The target is a DUF3617 domain-containing protein from Halomonas chromatireducens.

Target sequence: MPFRSLLAATVLMLPLTAVAESPNIVPGQWQFTSTTSVEGDMPIPDQTESHQECIVQGDLDDADFQFLEVEEGCELLEHNVSADGVDYKMVCHADGGQADIDGRMDFLGERVEGSVNIQTDSPMGEMTMNTTIEGERLGDC

Starting nanobody, numbered sequentially along its chain: EVQLVESGGGVVQPGGSLRLSCVASRISFSFYFMAWYRQTPGNQRDWLATIFQYGGAGYADSVKGRFTVSRDNAKNTVYLQMNSLRPEDTALYYCRDFIFGYWGQGTLVTVSS

Co-folded model of the target and the binder:
């Protein structure tokens, strides 16, 4: 076998280094549960909510999981996106107030686990908000 | 500037109903939740209800079953539907945003026979 045939096969693999991986999430019917706690000068009881949604493969093929939306008045300081999860840090400003946002989500195939911490400092005082997020695949839609 | 504006307060008879509105001019609801409080003279503001980012709600025992909180995200508006009003519900009603902790100016509800 000529040595040149082996080199041609190797050269054809160069474009593969730029391919982003899909998130490790199995499509199906999902249930998400979030629990939020608030610490500050006027606390509330811990709040829990749940909802279900159907996640289809098209949702996962979209780039939305790889690019975080940034609200007006906010700046994304850093983010890391991979098949196994997302983590990010963001800062938001409004009229002398600042919110520091630290978020993460772990993609575990048929489960997700995540949290969002928000620390605020404003003319209204300091406040800390923590949300924990758990998702579980229930089956096919 | 963050701005919360309550409206819909007024005078009603016992057993009546009112719907309050809270319009948020600059804050997206996607990163926080909103709450309703009320205050009588000489007292601290009392928590009444919280609405979550995705529409779930929590209520204080004193209003559970009579008050309902809801949201229209397209209008940046939170509502408090108050039914079966009692004289004890007479207060200044506030909404609050928990991202920056801002309060509205309040809307007065008076329940009197």
């Amino acid at each position: 076998m000529p040595f040149r045939s082996l080199l041609a096969a190797t050269v054809l693999m160069l474009p593969l280094t730029a391919v982003a991986e899909s998130p490790n999430i199995v499509p199906g019917q999902w249930q998400f549960t979030s629990t939020t706690s608030v610490e500050g000068d006027m606390p509330i009881p811990d709040q829990t909510e749940s909802h279900q949604e159907c996640i289809v493969q098209g949702d996962l093929d979209d780039a939305d999981f790889q690019f975080l939306e940034v609200e007006e008045g906010c700046e994304l300081l850093e983010h890391n996106v991979s098949a196994d999860g997302v983590d990010y840090k963001m800062v938001c400003h409004a009229d002398g107030g600042q919110a520091d946002i630290d978020g993460r989500m772990d993609f575990l195939g048929e489960r997700v686990e995540g949290s969002v911490n928000i620390q605020t400092d404003s003319p209204m005082g300091e406040m800390t908000m923590n949300t924990t997020i758990e998702g579980e695949r229930l089956g096919d839609c | 500037e963050v701005q919360l504006v309550e409206s819909g307060g007024g005078v009603v008879q016992p057993g009546g109903s009112l719907r309050l509105s809270c319009v948020a001019s600059r804050i997206s609801f996607s990163f926080y939740f909103m709450a309703w409080y009320r205050q009588t003279p000489g007292n601290q503001r009392d928590w009444l209800a919280t609405i979550f980012q995705y529409g779930g709600a929590g209520y204080a025992d004193s209003v559970k079953g009579r008050f309902t909180v809801s949201r229209d995200n397209a209008k940046n508006t939170v509502y408090l539907q108050m039914n079966s009003l009692r004289p004890e519900d007479t207060a200044l009603y506030y909404c609050r945003d928990f991202i920056f902790g801002y309060w509205g100016q309040g809307t007065l509800v008076t329940v009197s026979s």

All structures and binding effects described here are computed rather than measured.

The binder variant p.Phe31Tyr + p.Phe100Val + p.Tyr102Phe is predicted to weaken affinity relative to the current lead, here the starting design. In CDR3, Phe100 lies against target residues Cys92 to Ala94 and Gly97 to Ala99 and hydrogen-bonds through its backbone to Ser122, whereas valine only grazes the area. Phe102 lacks the hydroxyl and loses tyrosine's bonds to the backbone of target Ala94 and Asp95. The pose shifts, and these losses probably outweigh the new contacts of CDR1 Tyr31 with target Ser5 and Ala8.

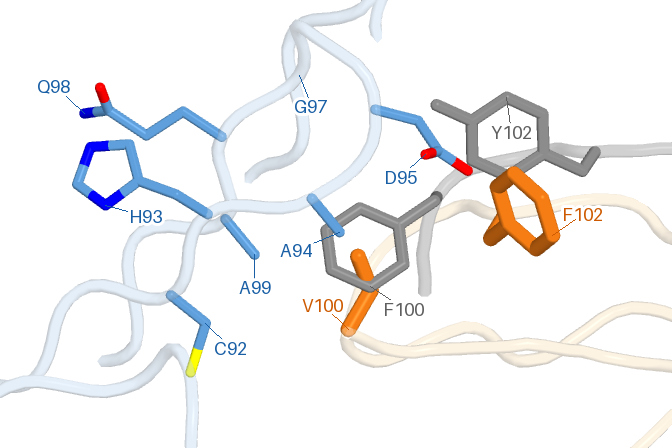
Substitutions p.Phe100Val + p.Tyr102Phe beside target Cys92 to Asp95 and Gly97 to Ala99, with old side chains gray, new ones orange and target residues blue. Each close-up shows one of several predicted models, with close polar atoms joined by dashes; some don't hold up in repeat predictions, and the text doesn't count them.

Introducing p.Ser28Thr into CDR1 keeps predicted affinity about level. Serine hydrogen-bonds to target Glu71, while threonine finds no lasting partner. That bond seems dispensable, although packing gained by binder Ile99 and Tyr102 may compensate.

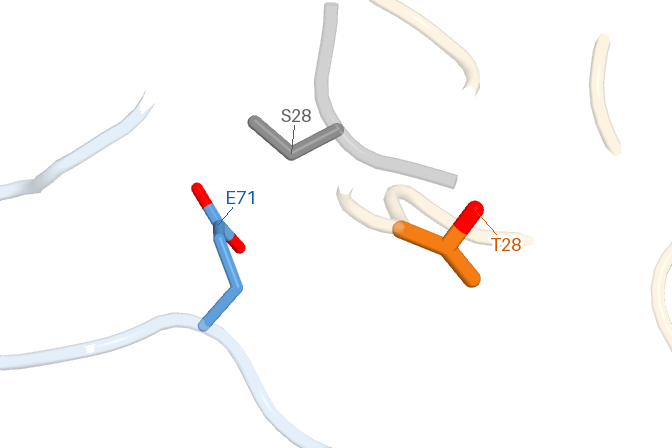
Substitution p.Ser28Thr with target Glu71.

For the binder in complex with the target, p.Phe31Leu + p.Gly56Ser + p.Gly101Glu is modelled as affinity-neutral. Position 31 stays out of contact. Replacing two marginally engaged glycines lets Ser56 in CDR2 hydrogen-bond to target Gln47 and Glu49, and Glu101 in CDR3 to Ser122. However, the pose moves and framework Tyr37 lets go of target Met42, so gains and losses may cancel.

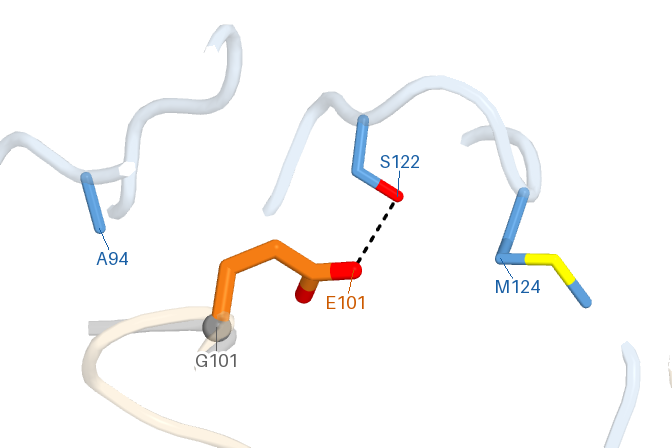
Substitution p.Gly101Glu near target Ala94, Ser122 and Met124, with the old binder overlaid on the new pose.

Swapping in p.Gly101Lys is expected to leave a far weaker binder. Glycine just brushes target Met124 and Met127, and with lysine no reliable complex emerges. A long cationic side chain may fit poorly beside these nonpolar residues.

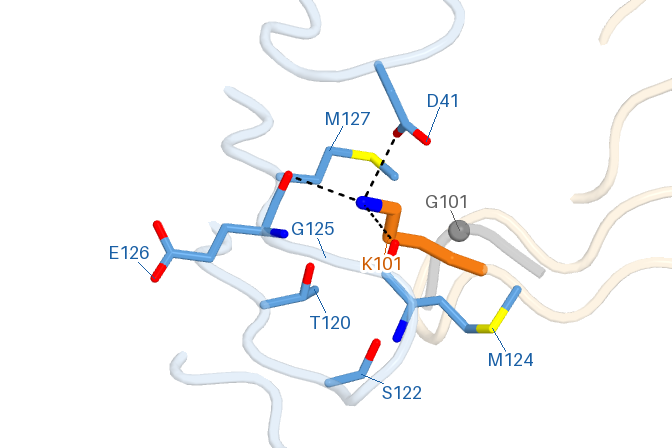
Substitution p.Gly101Lys near target Asp41, Ser122, Met124 and Met127.

The p.Phe31Gln substitution leaves predicted affinity essentially as is. Neither side chain holds a contact with the target, which plausibly explains why an aromatic ring and a polar amide serve equally well.

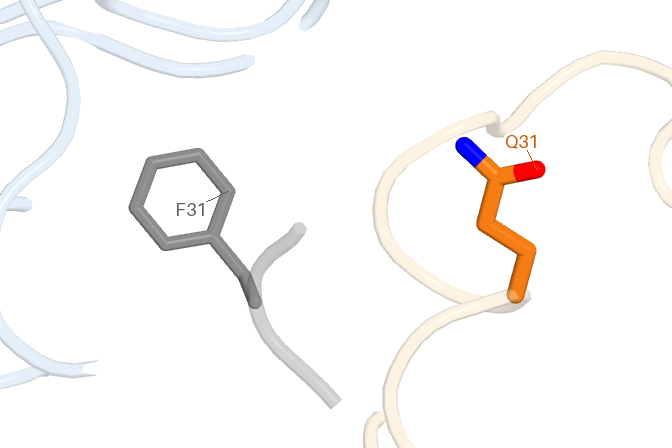
Substitution p.Phe31Gln, with the old binder overlaid on the new pose and no target residue near enough to draw.

Introducing p.Phe33Ser + p.Tyr54Arg + p.Phe100Thr sharply lowers predicted affinity. The complex is too uncertain to yield new contacts. Tyr54 in CDR2 has no stable partner to lose, but Phe33 in CDR1 rests on target Met129 and Phe100 covers the patch around Ala94. Trading both rings for small polar groups is the likeliest cause.

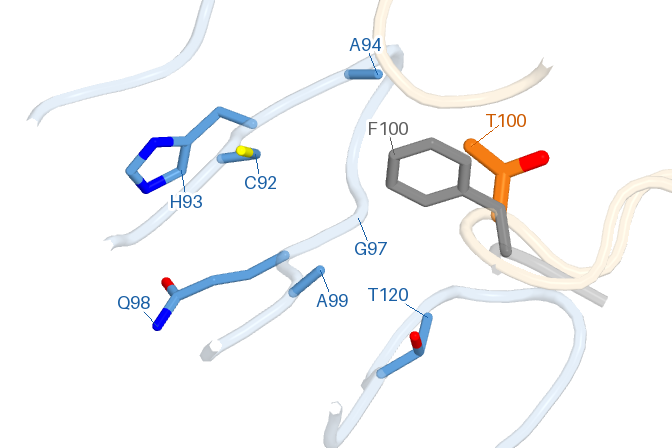
Substitution p.Phe100Thr with target Cys92 to Ala94, Gly97 to Ala99 and Thr120.

The p.Gly101Arg variant is computed to be strongly affinity-reducing. As with lysine, glycine's light contacts give way to no dependable pose. Since glutamate is tolerated here in a combined variant, positive charge or greater length seems a likelier problem than the loss of glycine itself.

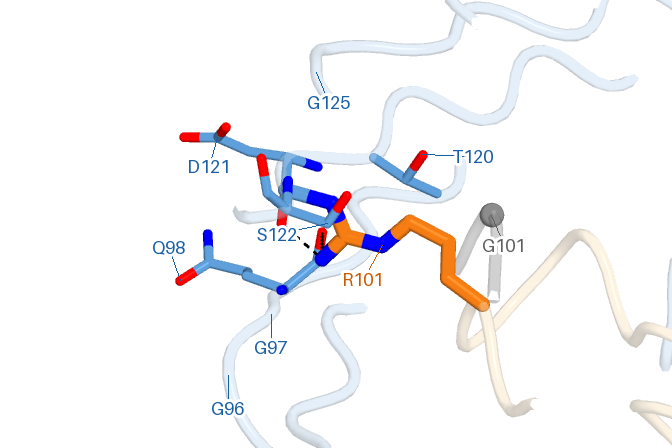
Substitution p.Gly101Arg near target Gly96 to Gln98 and Thr120 to Ser122.

Swapping in p.Arg96Lys should, by prediction, leave a much weaker binder. This CDR3 arginine forms a salt bridge with target Asp41 and a hydrogen bond to the Met42 backbone. Lysine retains the charge but gives no credible complex, suggesting that this target loop needs the reach and multiple donors of a guanidinium group.

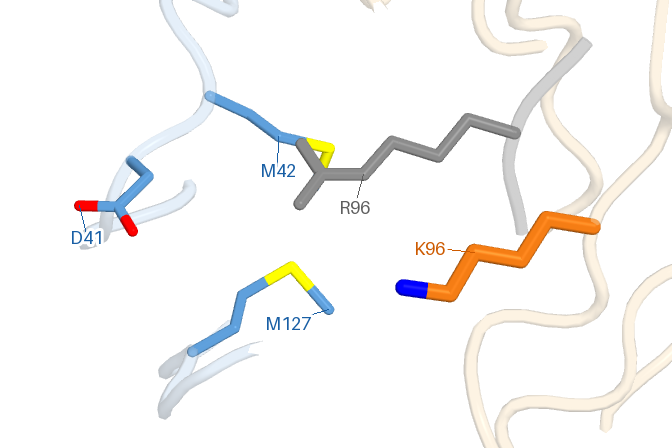
Substitution p.Arg96Lys with target Asp41, Met42 and Met127.

The p.Phe100Trp substitution leaves modelled affinity about where it is. The indole preserves all of phenylalanine's contacts and also reaches target Thr120. The site apparently accommodates a larger ring without rewarding it.

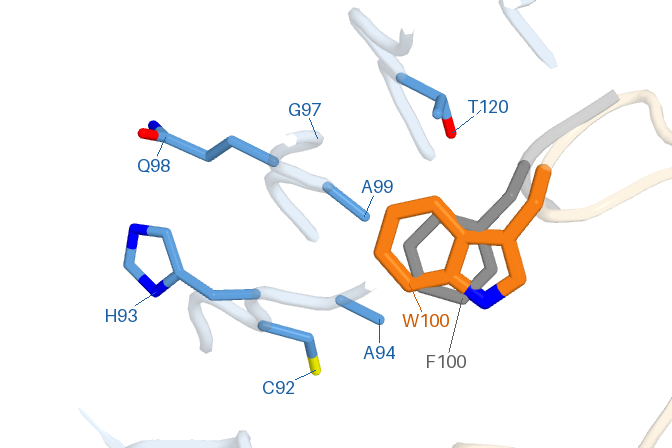
Substitution p.Phe100Trp with target Cys92 to Ala94, Gly97 to Ala99 and Thr120.

Introducing p.Phe33Trp + p.Gly101Val + p.Tyr102Trp lowers predicted affinity. Trp33 adds target Thr36 to its Met129 contact, and Val101 meets Thr120. Trp102 still lies against target Met124 but loses tyrosine's hydrogen bonds to the Ala94 and Asp95 backbone. Extra packing may be a poor exchange for those bonds, though no substitution is isolated here.

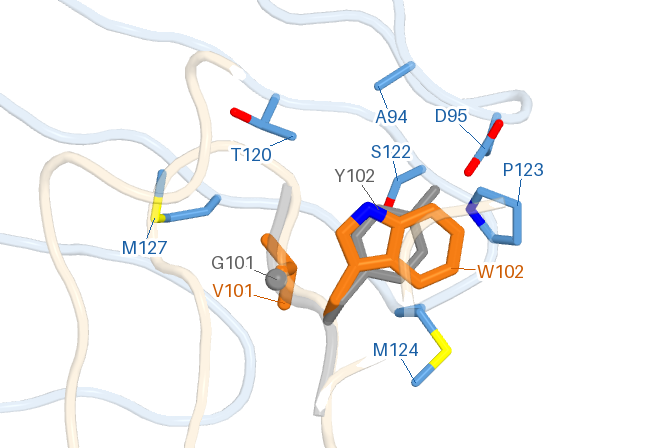
Substitutions p.Gly101Val + p.Tyr102Trp near target Ala94, Asp95, Thr120 and Met124.

In CDR2, p.Gly58Val is predicted to be an affinity-reducing change. Like glycine, valine only skims target Gln47, and it offers that polar residue no hydrogen-bonding group. Elsewhere, binder Tyr37 loses its bond to target Met42 and binder Phe98 leaves Met129, but the contacts do not clearly explain the decline.

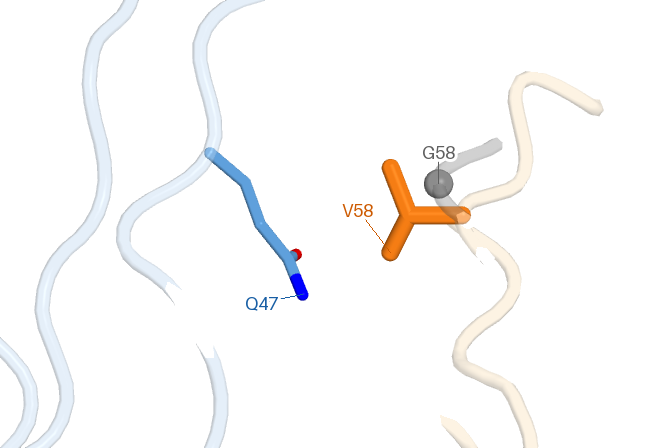
Substitution p.Gly58Val with target Gln47.

Swapping in p.Phe33Trp + p.Gly58Arg + p.Tyr102Leu is expected to give a far weaker binder. No trustworthy pose remains to examine. Leucine cannot reproduce the hydroxyl bonds of Tyr102, and added bulk near target Met129 and Gln47 may also contribute.

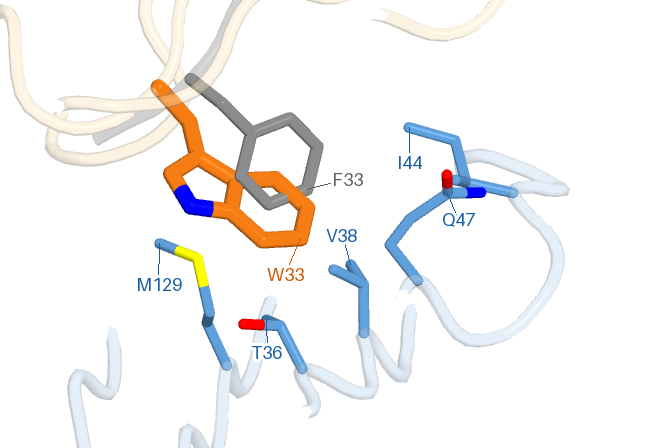
Substitution p.Phe33Trp with target Thr36, Val38, Ile44, Gln47 and Met129.

The p.Gly58Asn substitution improves predicted affinity, and this variant becomes the current lead. Where glycine hardly reaches the target, asparagine settles against Gln47 and hydrogen-bonds to the Thr48 backbone. Binder Tyr37 and Phe98 lose the same contacts as with valine, so the difference probably lies in the amide, which suits this polar stretch of target strand.

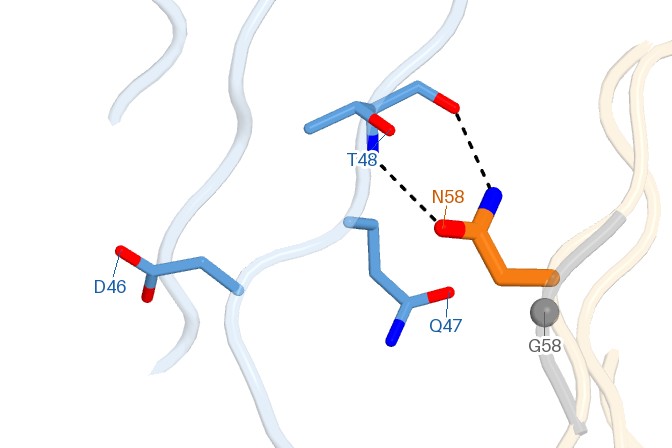
Substitution p.Gly58Asn with target Asp46, Gln47 and Thr48.

Introducing p.Phe31Ile into this new lead keeps its computed affinity about the same. Isoleucine reaches target Glu71, where phenylalanine has no persistent contact, but a hydrocarbon offers a carboxylate little. The substitution is not carried forward.

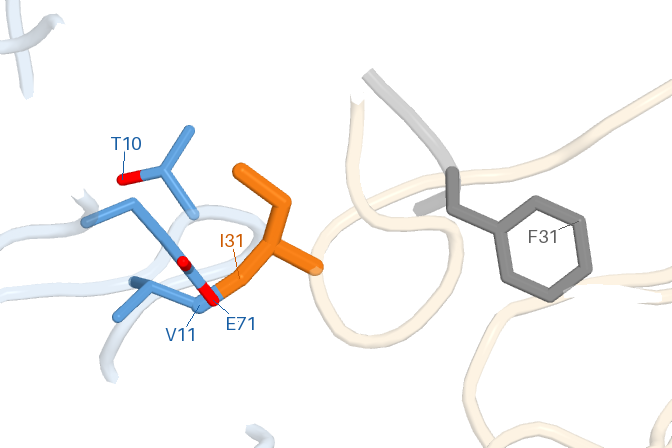
Substitution p.Phe31Ile near target Thr10, Val11 and Glu71, with the old binder overlaid on the new pose.

The p.Ser30Arg + p.Phe33Trp + p.Gln53Ser variant is modelled as affinity-reducing. Arg30 in CDR1 comes near target Glu71 without forming a salt bridge, and position 53 in CDR2 remains at the fringe by Ala8. Trp33 keeps target Met129 and exchanges Thr10 for Thr36 and Gln47. Binder Phe29 also leaves target Cys74 and Cys92, but no single cause stands out.

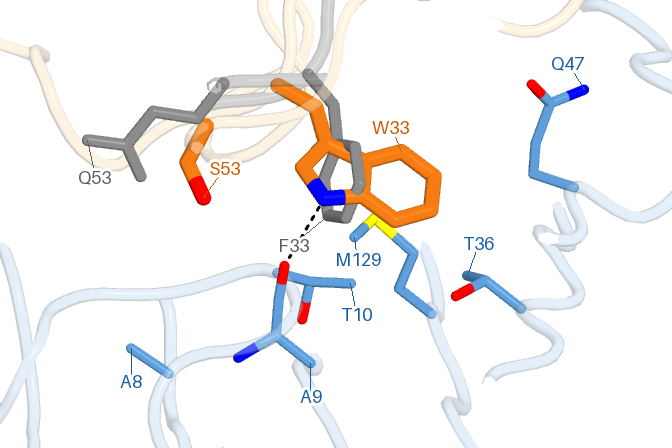
Substitutions p.Phe33Trp + p.Gln53Ser near target Ala8 to Thr10, Thr36, Gln47 and Met129.

Swapping in p.Thr50Asn + p.Arg96Glu + p.Phe100Tyr is predicted to leave a much weaker binder. Position 50 in CDR2 loses its hydrogen bond to target Gln47, and Glu96 gives up the Asp41 salt bridge to lie against Met124. In the shifted pose, Tyr100 retains only target Cys92 to Ala94. Charge reversal beside the target's aspartate is a natural suspect, but all three positions lose interactions.

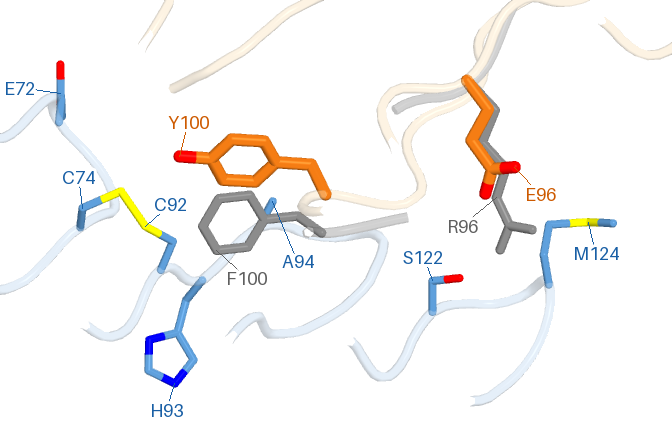
Substitutions p.Arg96Glu + p.Phe100Tyr near target Cys92 to Ala94, Ser122 and Met124, with the old binder overlaid on the new pose.

The combination p.Phe31Ile + p.Phe33Trp + p.Tyr54Gly greatly weakens predicted affinity. Ile31 has no lasting contact, Trp33 keeps target Met129 but not Thr10, and Gly54 forfeits the contact tyrosine makes with Ala8 in the current lead. Because p.Phe31Ile is neutral alone, suspicion falls on the other two, although such modest contact changes hardly explain the size of the drop.

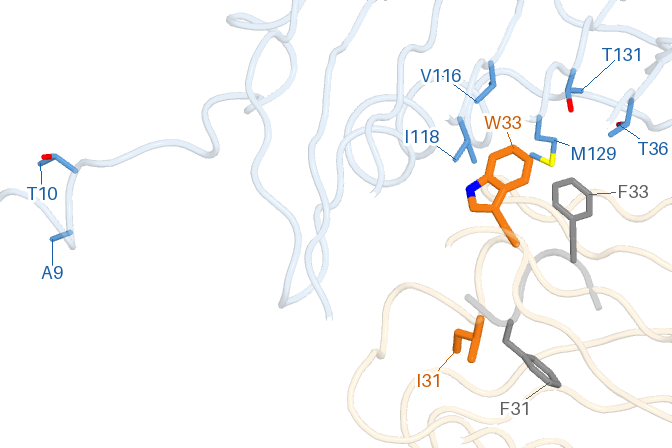
Substitutions p.Phe31Ile + p.Phe33Trp near target Ala9, Thr10, Thr36 and Met129.

Introducing p.Ser28Thr + p.Tyr54Arg + p.Phe98Leu raises predicted affinity, and all three substitutions pass into the current lead. Thr28 drops the bond to target Glu71, and Leu98 in CDR3 sits more loosely on Ile44 than phenylalanine does. Arg54 exchanges target Ala8 for Met1 and the helical Ala9, while binder Asn58 gains another hydrogen bond to target Thr48. These additions may account for the improvement, but no one substitution can be credited.

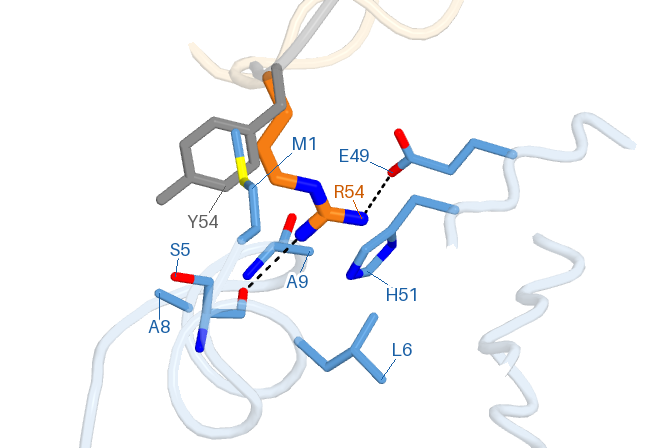
Substitution p.Tyr54Arg near target Met1, Ser5, Leu6, Ala8, Ala9, Glu49 and His51.

The best design overall carries p.Ser28Thr + p.Tyr54Arg + p.Gly58Asn + p.Phe98Leu. It has a confidently modelled interface and is predicted to bind far better than the starting nanobody.

Final sequence: EVQLVESGGGVVQPGGSLRLSCVASRITFSFYFMAWYRQTPGNQRDWLATIFQRGGANYADSVKGRFTVSRDNAKNTVYLQMNSLRPEDTALYYCRDLIFGYWGQGTLVTVSS

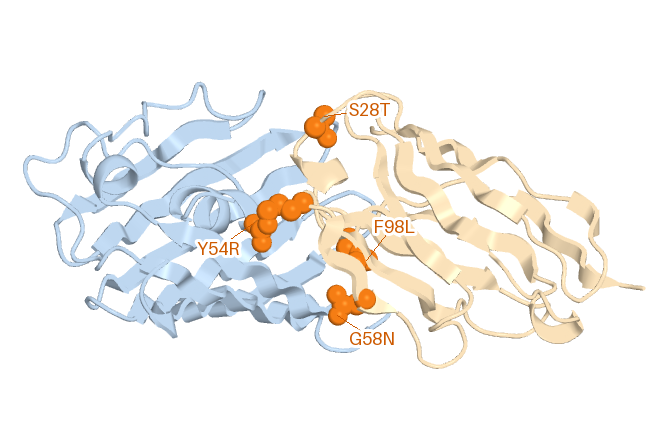
The whole final complex, with the target pale blue, the binder pale orange and side chains that differ from the start as orange spheres.

Against this target, the predictions favor preserving three CDR3 anchors: arginine at 96 to pair with target Asp41, phenylalanine or tryptophan at 100 to cover the patch around target Ala94 and Ala99, and tyrosine at 102 to bond to the target's Asp95 backbone. In CDR2 they favor compact polar side chains facing target Gln47 and Thr48, with threonine retained at 50 and asparagine at 58, the only gain traced to a single substitution. Binder Phe33 is best kept against target Met129, and framework Trp47 and Trp103 supply further nonpolar packing on the target's Met42 to Pro45 loop. Binder positions 28 and 31 are permissive, while Arg54 and Leu98 have support only in combination.

The predictions disfavor lysine or arginine at binder position 101, valine at 58, and even the conservative lysine at 96. Variants that shrink position 100, replace Tyr102 or put tryptophan at 33 also consistently fare worse, although each carries other substitutions that may share the blame.